# Tuning an antibody Fv against a bS18 acetyltransferase

The target is the [ribosomal protein bS18]-alanine N-acetyltransferase of Vagococcus penaei. The site is a stretch of β-strands and adjoining loops, where acidic and basic side chains surround hydrophobic ones.

Target sequence: MRLAVDLFDLSQSAFLASGSPWTESQFTESFANHQLFYILFYDEQSVVQGYICCQWVLDEAELLLIAVHPELRGQSIASRLIQQAREYLMKQKVIQFYLEVRASNQSAQMVYLKNQFQIVGERKNYYHQPKETAIIMATKLQEE

Starting Fv: VH: DVQLQESGPGLVKPSQSLSLTCTVTGYSITYKSSWNWIRQFPGNELEWMGYIDYDGDTSYNPSLKSRISITRDTSKNQFFLQLNPVTTEDTATYYCARSFYHGAGLKYWGQGTLVTVSA VL: DIKMTQSPSLMSASPGEKVTMTCSASSSVIAVYWYQQKPRSSPKPWIYLTNQLASGVPARFSGSGSGTSYSLTISSMEAEDAATYYCQQGVDSIFTFGAGTKLEIK

Backbone model:
């Protein structure tokens, strides 16, 4: 579908060092997965310039991907996407919202800390090429 | 609702193999989680034995590493414990449990099954 | 392996008393999980991630700590709180439990 192409192209730009973490086919397949949802950010010309993709099952959720076009960084778009995802997940009765991030990616970790995430664990050798520890972060969305 | 139920023989002879099944309903064991075995000895001490994750990778308690195997059958939504050989010191109540993110917190527990190792 | 030491092994409290029990790790951990267990029942999740109450846990419970030192506190003891409490950590995908603190009502 056209949206999958747009998300893939955006991801190629947003993840310059490694390229998109998902292929165009994986974006297409994700739209049929009932446990996933997207929140998109469009510019004034209705071009997608940011997205967040999350998965949730029962009362737990995971941030799978987040991307903002490099030219739009510093405008709090990632924080807006995260807050919109929190609101959606709260309506779904989700309690805990998790993510994984490379230990070396301090910029992303600072964004997550500003958005009520806290470090709750790590997984050594989780990432490859290069091999690297994942930092596990979580935020509690609401009380039961 | 996610439910876990242990099953297997309640009596095993020393030097033989202990085999248990955990049947999971309400959640696919191939979704991102870890599937754990825990045992509780007659003195109430808890021991984590190991897990198998959603990708089929395992982590074992080092004290059991030479004797333990955890496997799964995704078509039946089941995972299994094998402990071989056993001694009377392996007498315990055995639990299966689910954790998120490769075994951080143990959120859903089975009811437990008592296994007695006796000649 | 990180060893988890719980203290005390046994304690009693009257209704209304403040209860505090501790869990010490042999080396630094990031977070601790607590479980409540009553006789003939499986352990129940009680506190996640050091300080987050599990579903259905009364607000009189709290958890705190960092590094090697963690605690569970009941602000005002009730009879239903009599149980054994276990702490657990999961650094490097190896889980270890404390030996438990048995809490009795006076």
């Amino acid at each position: 579908m056209r949206l999958a192409v747009d998300l893939f192209d955006l991801s190629q730009s947003a993840f310059l060092a490694s390229g998109s973490p998902w292929t165009e086919s994986q974006f297409t397949e994700s739209f049929a997965n009932h446990q996933l949802f997207y929140i998109l950010f469009y510019d004034e010309q209705s071009v997608v310039q940011g997205y967040i993709c999350c998965q949730w099952v029962l009362d737990e959720a995971e941030l799978l991907l987040i991307a903002v076009h490099p030219e739009l960084r510093g405008q709090s778009i990632a924080s807006r996407l995260i807050q919109q995802a929190r609101e959606y997940l709260m309506k779904q009765k989700v309690i805990q919202f998790y993510l994984e991030v490379r230990a070396s990616n301090q910029s992303a970790q600072m964004v997550y800390l500003k958005n009520q995430f806290q470090i709750v664990g790590e997984r050594k050798n989780y990432y490859h090429q290069p091999k690297e520890t994942a930092i596990i972060m979580a935020t509690k969305l609401q009380e039961e | 609702d996610v439910q876990l139920q242990e099953s297997g023989p309640g009596l095993v002879k020393p030097s033989q193999s202990l085999s248990l099944t955990c049947t999971v309903t309400g959640y696919s064991i191939t979704y991102k989680s870890s599937w754990n075995w825990i045992r509780q000895f007659p003195g109430n001490e808890l021991e984590w034995m190991g897990y198998i994750d959603y990708d089929g990778d395992t982590s074992y308690n080092p004290s059991l590493k030479s004797r333990i195997s955890i496997t799964r059958d995704t078509s039946k939504n089941q995972f299994f414990l094998q402990l071989n050989p056993v001694t009377t010191e392996d007498t315990a109540t055995y639990y299966c449990a689910r954790s998120f993110y490769h075994g951080a917190g143990l959120k859903y527990w089975g009811q437990g099954t008592l296994v007695t190792v006796s000649a | 392996d990180i060893k988890m030491t719980q203290s005390p092994s046994l304690m009693s409290a009257s209704p209304g008393e403040k209860v505090t029990m501790t869990c010490s790790a042999s080396s630094s951990v990031i977070a601790v999980y607590w479980y409540q267990q009553k006789p003939r029942s499986s352990p129940k999740p009680w506190i996640y991630l050091t300080n987050q109450l599990a579903s259905g846990v009364p607000a009189r419970f709290s958890g705190s700590g960092s590094g090697t030192s963690y605690s569970l506190t009941i602000s005002s003891m009730e009879a239903e709180d009599a149980a054994t409490y276990y702490c657990q950590q999961g650094v490097d995908s190896i889980f270890t439990f404390g030996a438990g603190t048995k809490l009795e009502i006076k």

HC and LC mark the binder's heavy and light chains; unprefixed residues in contact descriptions belong to the target. Numbering is sequential along each chain. All structures and binding outcomes here are computed, and none is measured. Each candidate is compared with the reference, the best design so far.

## HC Tyr31 to Thr and LC Ser93 to Asp

This candidate is predicted to bind better than the starting Fv. In CDR-H1, HC Tyr31 rests against Gln35, whereas Thr only grazes that region. In CDR-L3, LC Asp93 turns a marginal contact with Arg123 into a salt bridge. That charge pairing plausibly helps, though neither substitution is tested alone. Both carry forward.

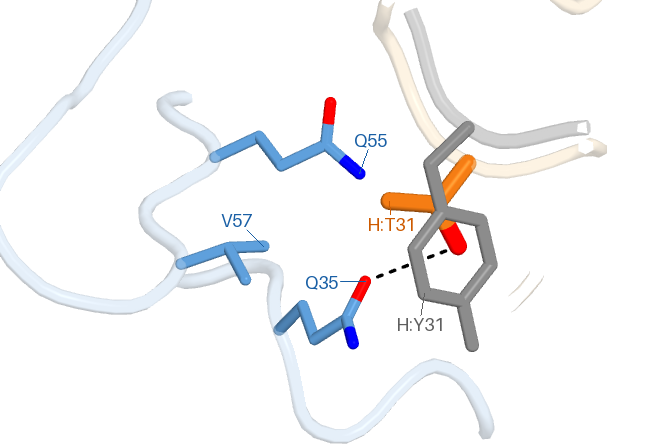
HC Tyr31 to Thr beside target Gln35, Gln55 and Val57, with the old side chain gray, the new orange and the target blue. Dashes in these pictures mark polar contacts in a single prediction; the text follows the consensus of the predictions, so the two can differ.

## HC Phe100 to Tyr and LC Gln52 to Asn

The pair is modelled to bind about as tightly as the reference. In CDR-H3, HC Phe100 covers Glu60, Ala61, Glu62 and Tyr98, while Tyr only brushes Glu60 and Tyr98. In CDR-L2, LC Asn52 trades a hydrogen bond to Gln96 for one to Lys140. The reference stands.

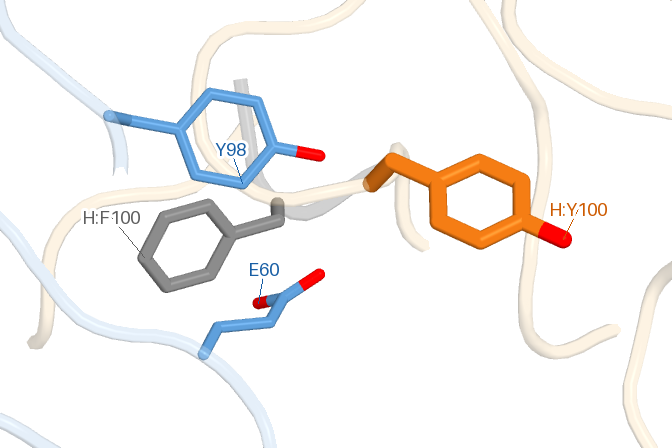
HC Phe100 to Tyr near target Glu60 and Tyr98, with the old binder overlaid on the new pose.

## LC Ala31 to Val

This variant behaves as an improved binder in the prediction. LC Ala31, in CDR-L1, hardly reaches Val120, but Val settles against it. The added methyl groups probably bury more of this hydrophobic strand residue. The substitution is kept.

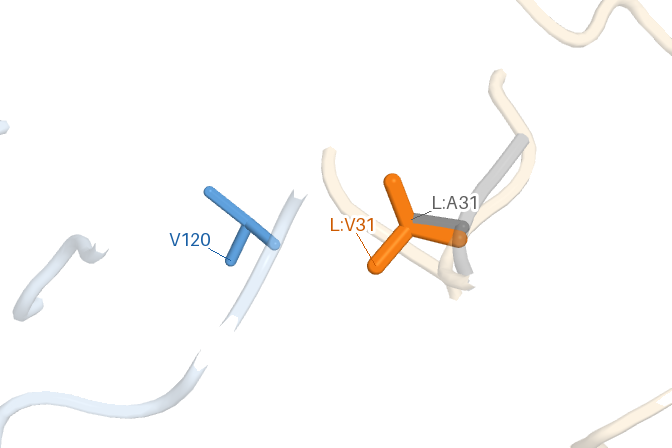
LC Ala31 to Val beside target Val120.

## LC Gln52 to Glu

The computed comparison is a tie. Glu stays against Lys140 but loses the hydrogen bond to Gln96, and no salt bridge forms despite the opposite charges. LC Gln52 stays.

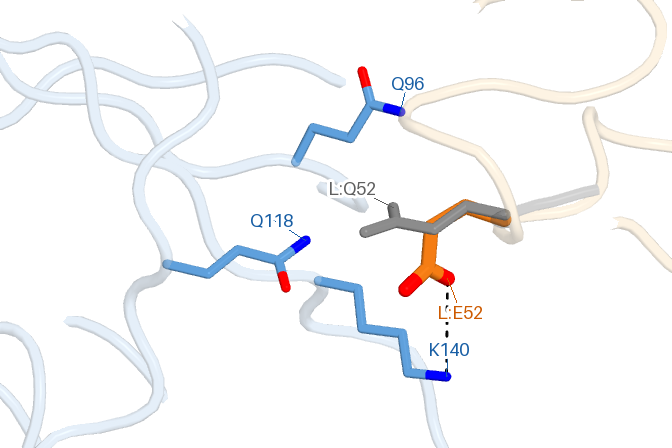
LC Gln52 to Glu among target Gln96, Gln118 and Lys140.

## HC Phe100 to Leu

Leu is expected to be detrimental to binding. It retains Glu60 and Tyr98 but lets go of Ala61 and Glu62. A branched side chain may cover this strand surface less well than a flat ring, and HC Phe100 remains.

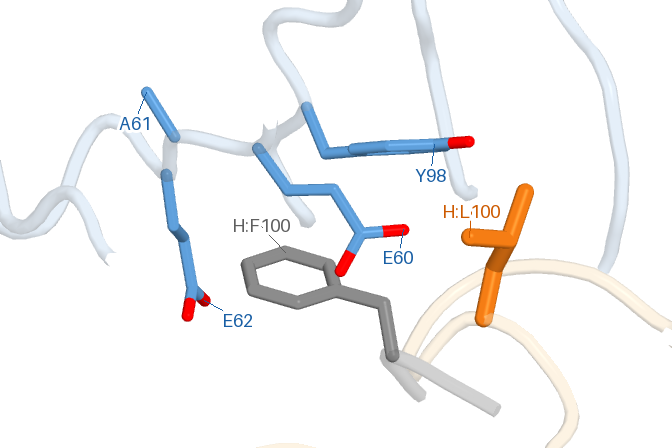
HC Phe100 to Leu against target Glu60, Ala61, Glu62 and Tyr98.

## HC Thr31 to Gln and LC Asp92 to Tyr

This candidate is predicted to be as good a binder as the reference. HC Gln31 exchanges packing against Val57 for a hydrogen bond to Gln35. In CDR-L3, LC Tyr92 leans on Glu122, giving up Asp's salt bridge and backbone hydrogen bond with Lys124. Gains and losses may cancel, and neither substitution is kept.

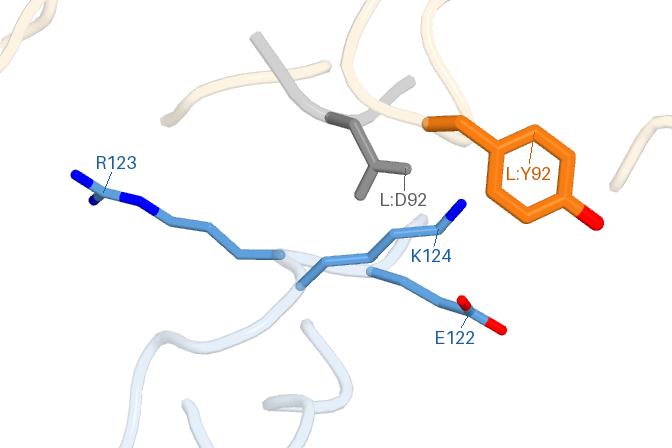
LC Asp92 to Tyr near target Glu122, Arg123 and Lys124.

## HC Phe100 to Tyr and LC Gln52 to Asn, with LC Val31 present

On this background the pair is modelled to bind more tightly than the reference. HC Tyr100 holds Glu60 and Tyr98, though not Ala61 or Glu62. LC Asn52 keeps the packing against Lys140 and hydrogen-bonds to it instead of Gln96. Nearby, HC Tyr101 shifts toward Arg123. The contacts do not clearly explain why the earlier tie becomes a gain. Both substitutions carry forward.

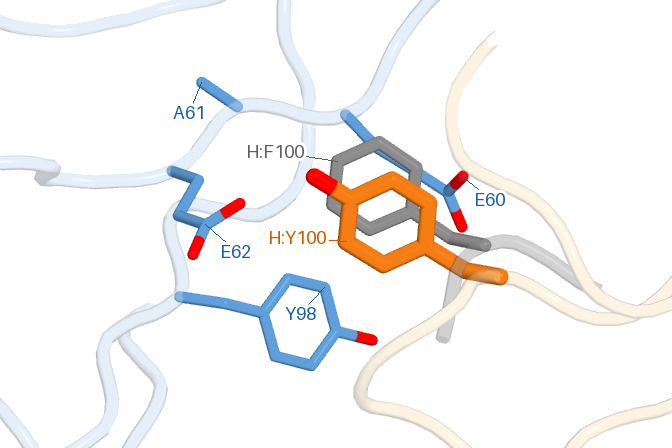
HC Phe100 to Tyr against target Glu60, Ala61, Glu62 and Tyr98.

## HC His102 to Arg

The prediction shows a compromised binder. In the reference, HC His102 of CDR-H3 hydrogen-bonds to Glu62 and Glu100 and nestles against Tyr98 and Ile136. Arg might seem suited to those acids, but it lies against Arg123 instead. Lost bonds and like-charge repulsion probably both count, so His stays.

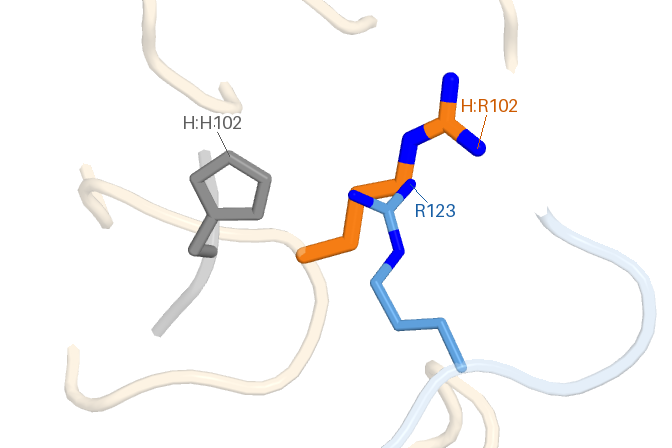
HC His102 to Arg beside target Arg123, with the old binder overlaid on the new pose.

## LC Leu49 to Thr

The computed advantage goes to the reference. Both side chains contact Val120 from CDR-L2, so no partner is lost at this position. Smaller, more polar Thr presumably shields the valine less well, and Leu is retained.

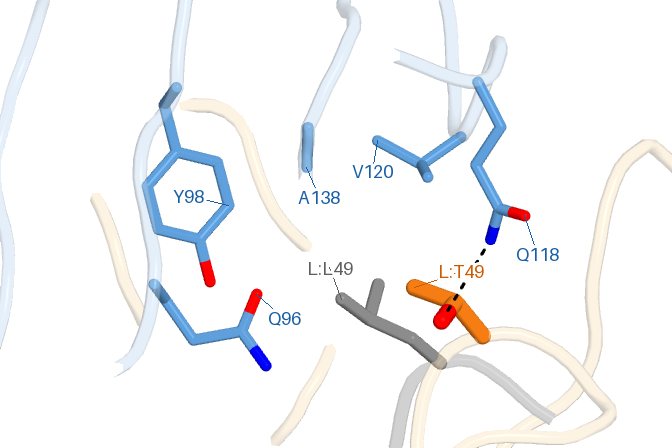
LC Leu49 to Thr among target Gln96, Tyr98, Gln118, Val120 and Ala138.

## HC Tyr100 to Trp

Trp is expected to weaken binding. It only skims Glu60 and Tyr98, where Tyr sits snugly, and HC Tyr101 loses its backbone hydrogen bond to Arg123. The indole may be too bulky to seat here, and Tyr stays.

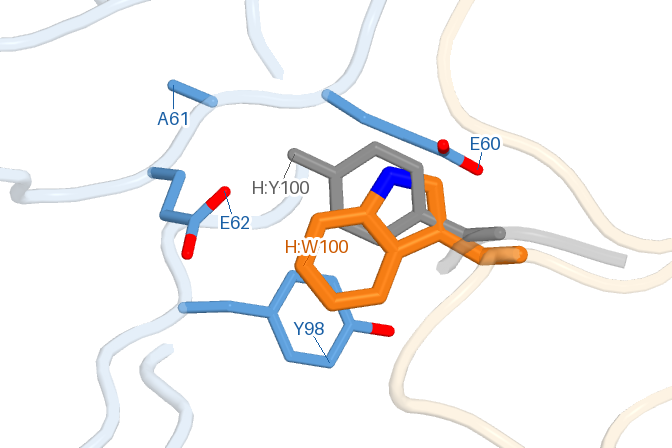
HC Tyr100 to Trp near target Glu60, Ala61, Glu62 and Tyr98.

## LC Ile30 to Pro

This candidate is predicted to be a worse binder than the reference. LC Ile30, in CDR-L1, lies along Ile119, Val120, Gly121 and Glu122, while Pro reaches only Val120. Proline probably lacks the reach and may also constrain the loop. Ile remains.

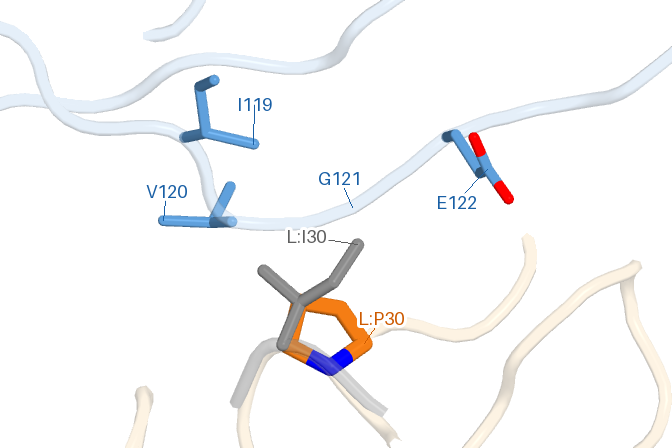
LC Ile30 to Pro along target Ile119, Val120, Gly121 and Glu122.

## HC Tyr101 to Lys

The variant is modelled to bind less tightly than the reference. HC Tyr101, in CDR-H3, rests against Arg123, makes a backbone hydrogen bond with it and also bonds to Tyr126. Lys replaces all this with a salt bridge to Glu62, apparently too little to compensate for the ring. It is dropped.

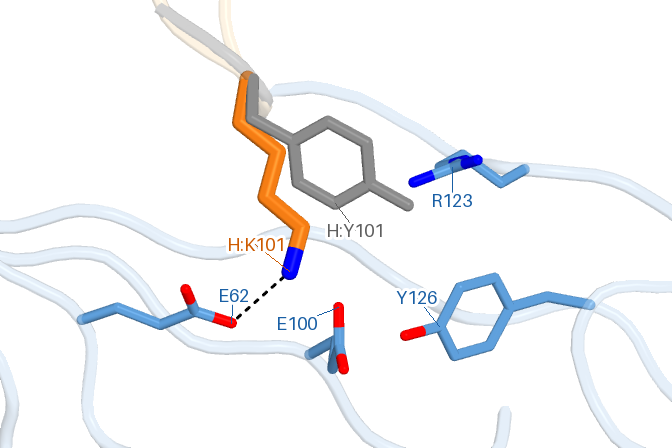
HC Tyr101 to Lys among target Glu62, Glu100, Arg123 and Tyr126.

## HC Tyr101 to Phe

Phe gives an improved binder in the prediction. The ring leaves Arg123 and Tyr126 to lie across Val57, Glu60, Ala61, Glu62 and Tyr98, with a backbone hydrogen bond to Glu60. It takes over much of the patch once covered by HC Phe100, and HC Tyr100 releases Glu60. Losing the hydroxyl plausibly eases burial there. This becomes the reference.

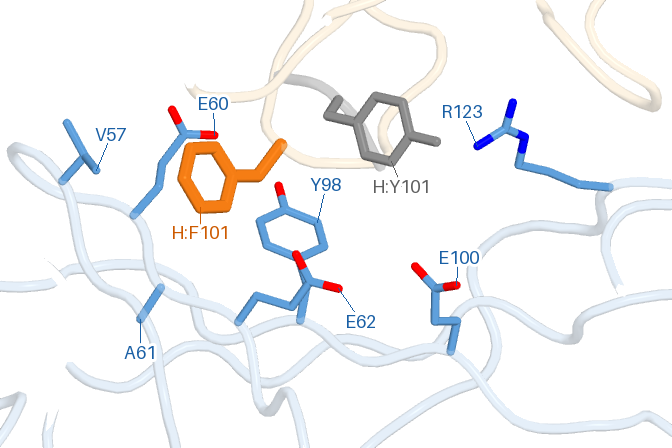
HC Tyr101 to Phe among target Val57, Glu60, Ala61, Glu62, Tyr98, Glu100 and Arg123.

## HC Ser34 to Tyr

The computed advantage lies with the reference, by a wide margin. HC Ser34, in CDR-H1, has no stable target contact, and Tyr only grazes Arg123. Meanwhile HC Phe101 loses Val57 and Glu60, suggesting that the added bulk displaces CDR-H3. Ser stays.

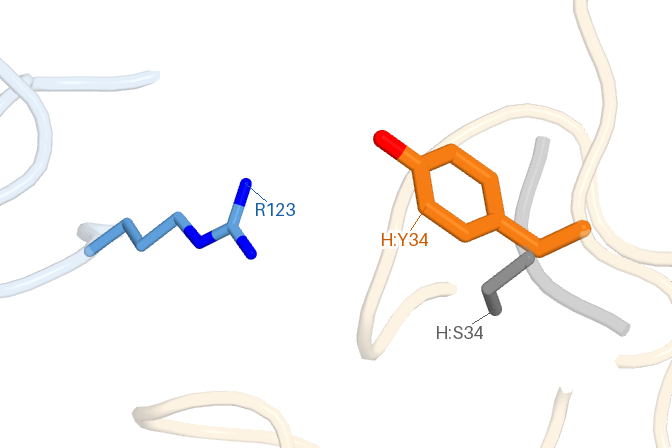
HC Ser34 to Tyr near target Arg123.

## HC Ala104 to Phe

This substitution is expected to be neutral for binding. HC Ala104, in CDR-H3, makes no lasting contact, while Phe reaches Gly121 and Arg123. Why that added packing brings no gain is unclear. Ala is retained.

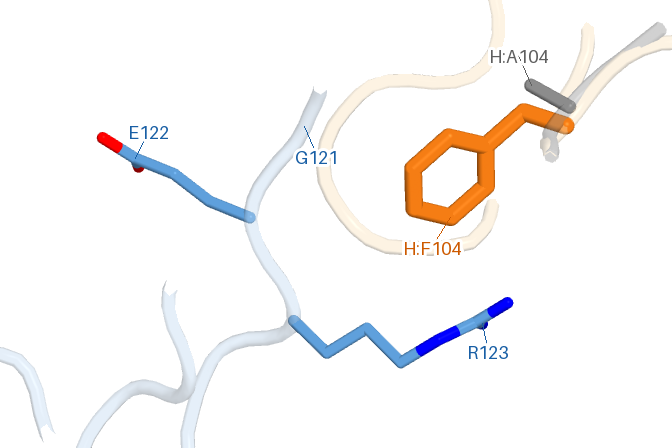
HC Ala104 to Phe beside target Gly121, Glu122 and Arg123.

## HC Tyr27 to Ile and HC His102 to Arg

This candidate is predicted to bind worse than the reference. In CDR-H1, HC Ile27 scarcely meets Val57 and Leu58, which Tyr covers. HC Arg102 again abandons Glu62 and Glu100 for the like-charged Arg123. Since Arg alone was unfavorable earlier, Ile's share is uncertain. Neither is kept.

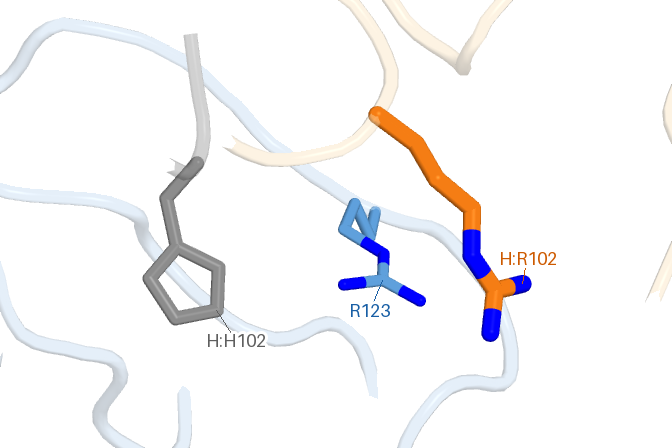
HC His102 to Arg beside target Arg123, with the old binder overlaid on the new pose.

## LC Val31 to Ala and LC Asn52 to Gln

This double reversion is modelled to bind far less tightly than the reference. LC Ala31 falls away from Val120, and LC Ile30 loses Ile119. LC Gln52 hydrogen-bonds to both Gln96 and Lys140, where Asn bonds only to Lys140. The earlier gain from Val alone points to lost packing, but the two effects are not separated here. Both are rejected.

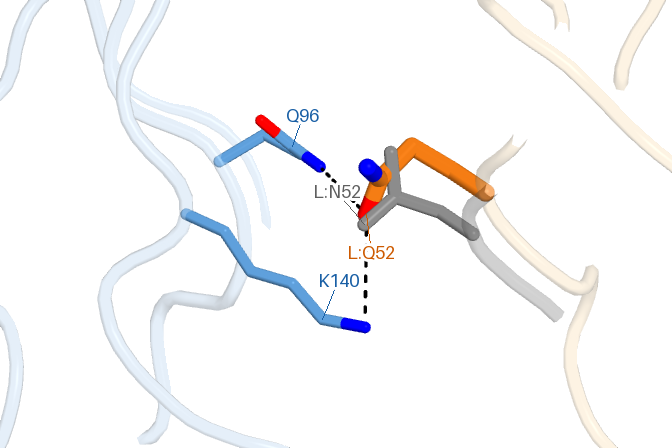
LC Asn52 to Gln beside target Gln96 and Lys140.

## The resulting design and what the target wants

The best design carries HC Thr31, Tyr100 and Phe101 with LC Val31, Asn52 and Asp93. It is predicted to bind far better than the starting Fv, with a confidently modelled interface.

Final Fv: VH: DVQLQESGPGLVKPSQSLSLTCTVTGYSITTKSSWNWIRQFPGNELEWMGYIDYDGDTSYNPSLKSRISITRDTSKNQFFLQLNPVTTEDTATYYCARSYFHGAGLKYWGQGTLVTVSA VL: DIKMTQSPSLMSASPGEKVTMTCSASSSVIVVYWYQQKPRSSPKPWIYLTNNLASGVPARFSGSGSGTSYSLTISSMEAEDAATYYCQQGVDDIFTFGAGTKLEIK

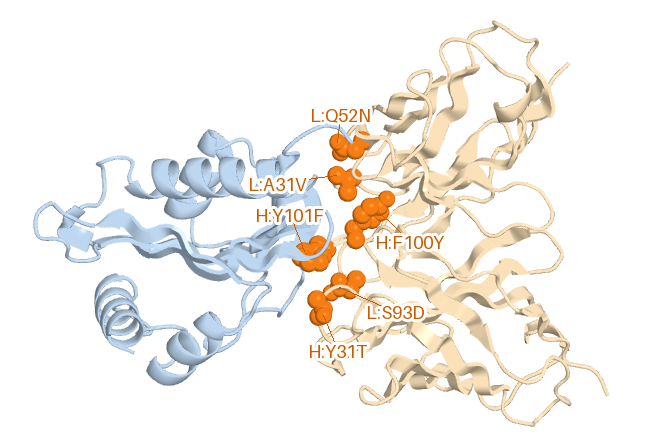
The final complex, target pale blue and binder pale orange, with side chains that differ from the start as orange spheres.

The predictions favor covering two patches. Around target Val120, they prefer aliphatic side chains with enough reach: LC Ile30, Val31 and Leu49. Across target Val57, Glu60 to Glu62 and Tyr98, they prefer Phe at HC 101, beside a single aromatic ring at HC 100. HC Tyr27 extends this coverage to target Leu58.

The favored polar contacts match the target's charges. HC His102 hydrogen-bonds to target Glu62 and Glu100, while HC Lys32, Arg98 and Lys107 pair with the acidic run of Asp59, Glu60 and Glu62. HC Asp53 and LC Asp93 meet target Arg123, and LC Asp92 meets Lys124. LC Asn52 bonds to target Lys140, though this position tolerates some polar variation.

The predictions disfavor Arg at HC 102, Lys at HC 101, Leu or Trp at HC 100, bulk at HC 34, and smaller side chains around target Val120. An added contact or salt bridge is not enough by itself, especially when it costs existing packing.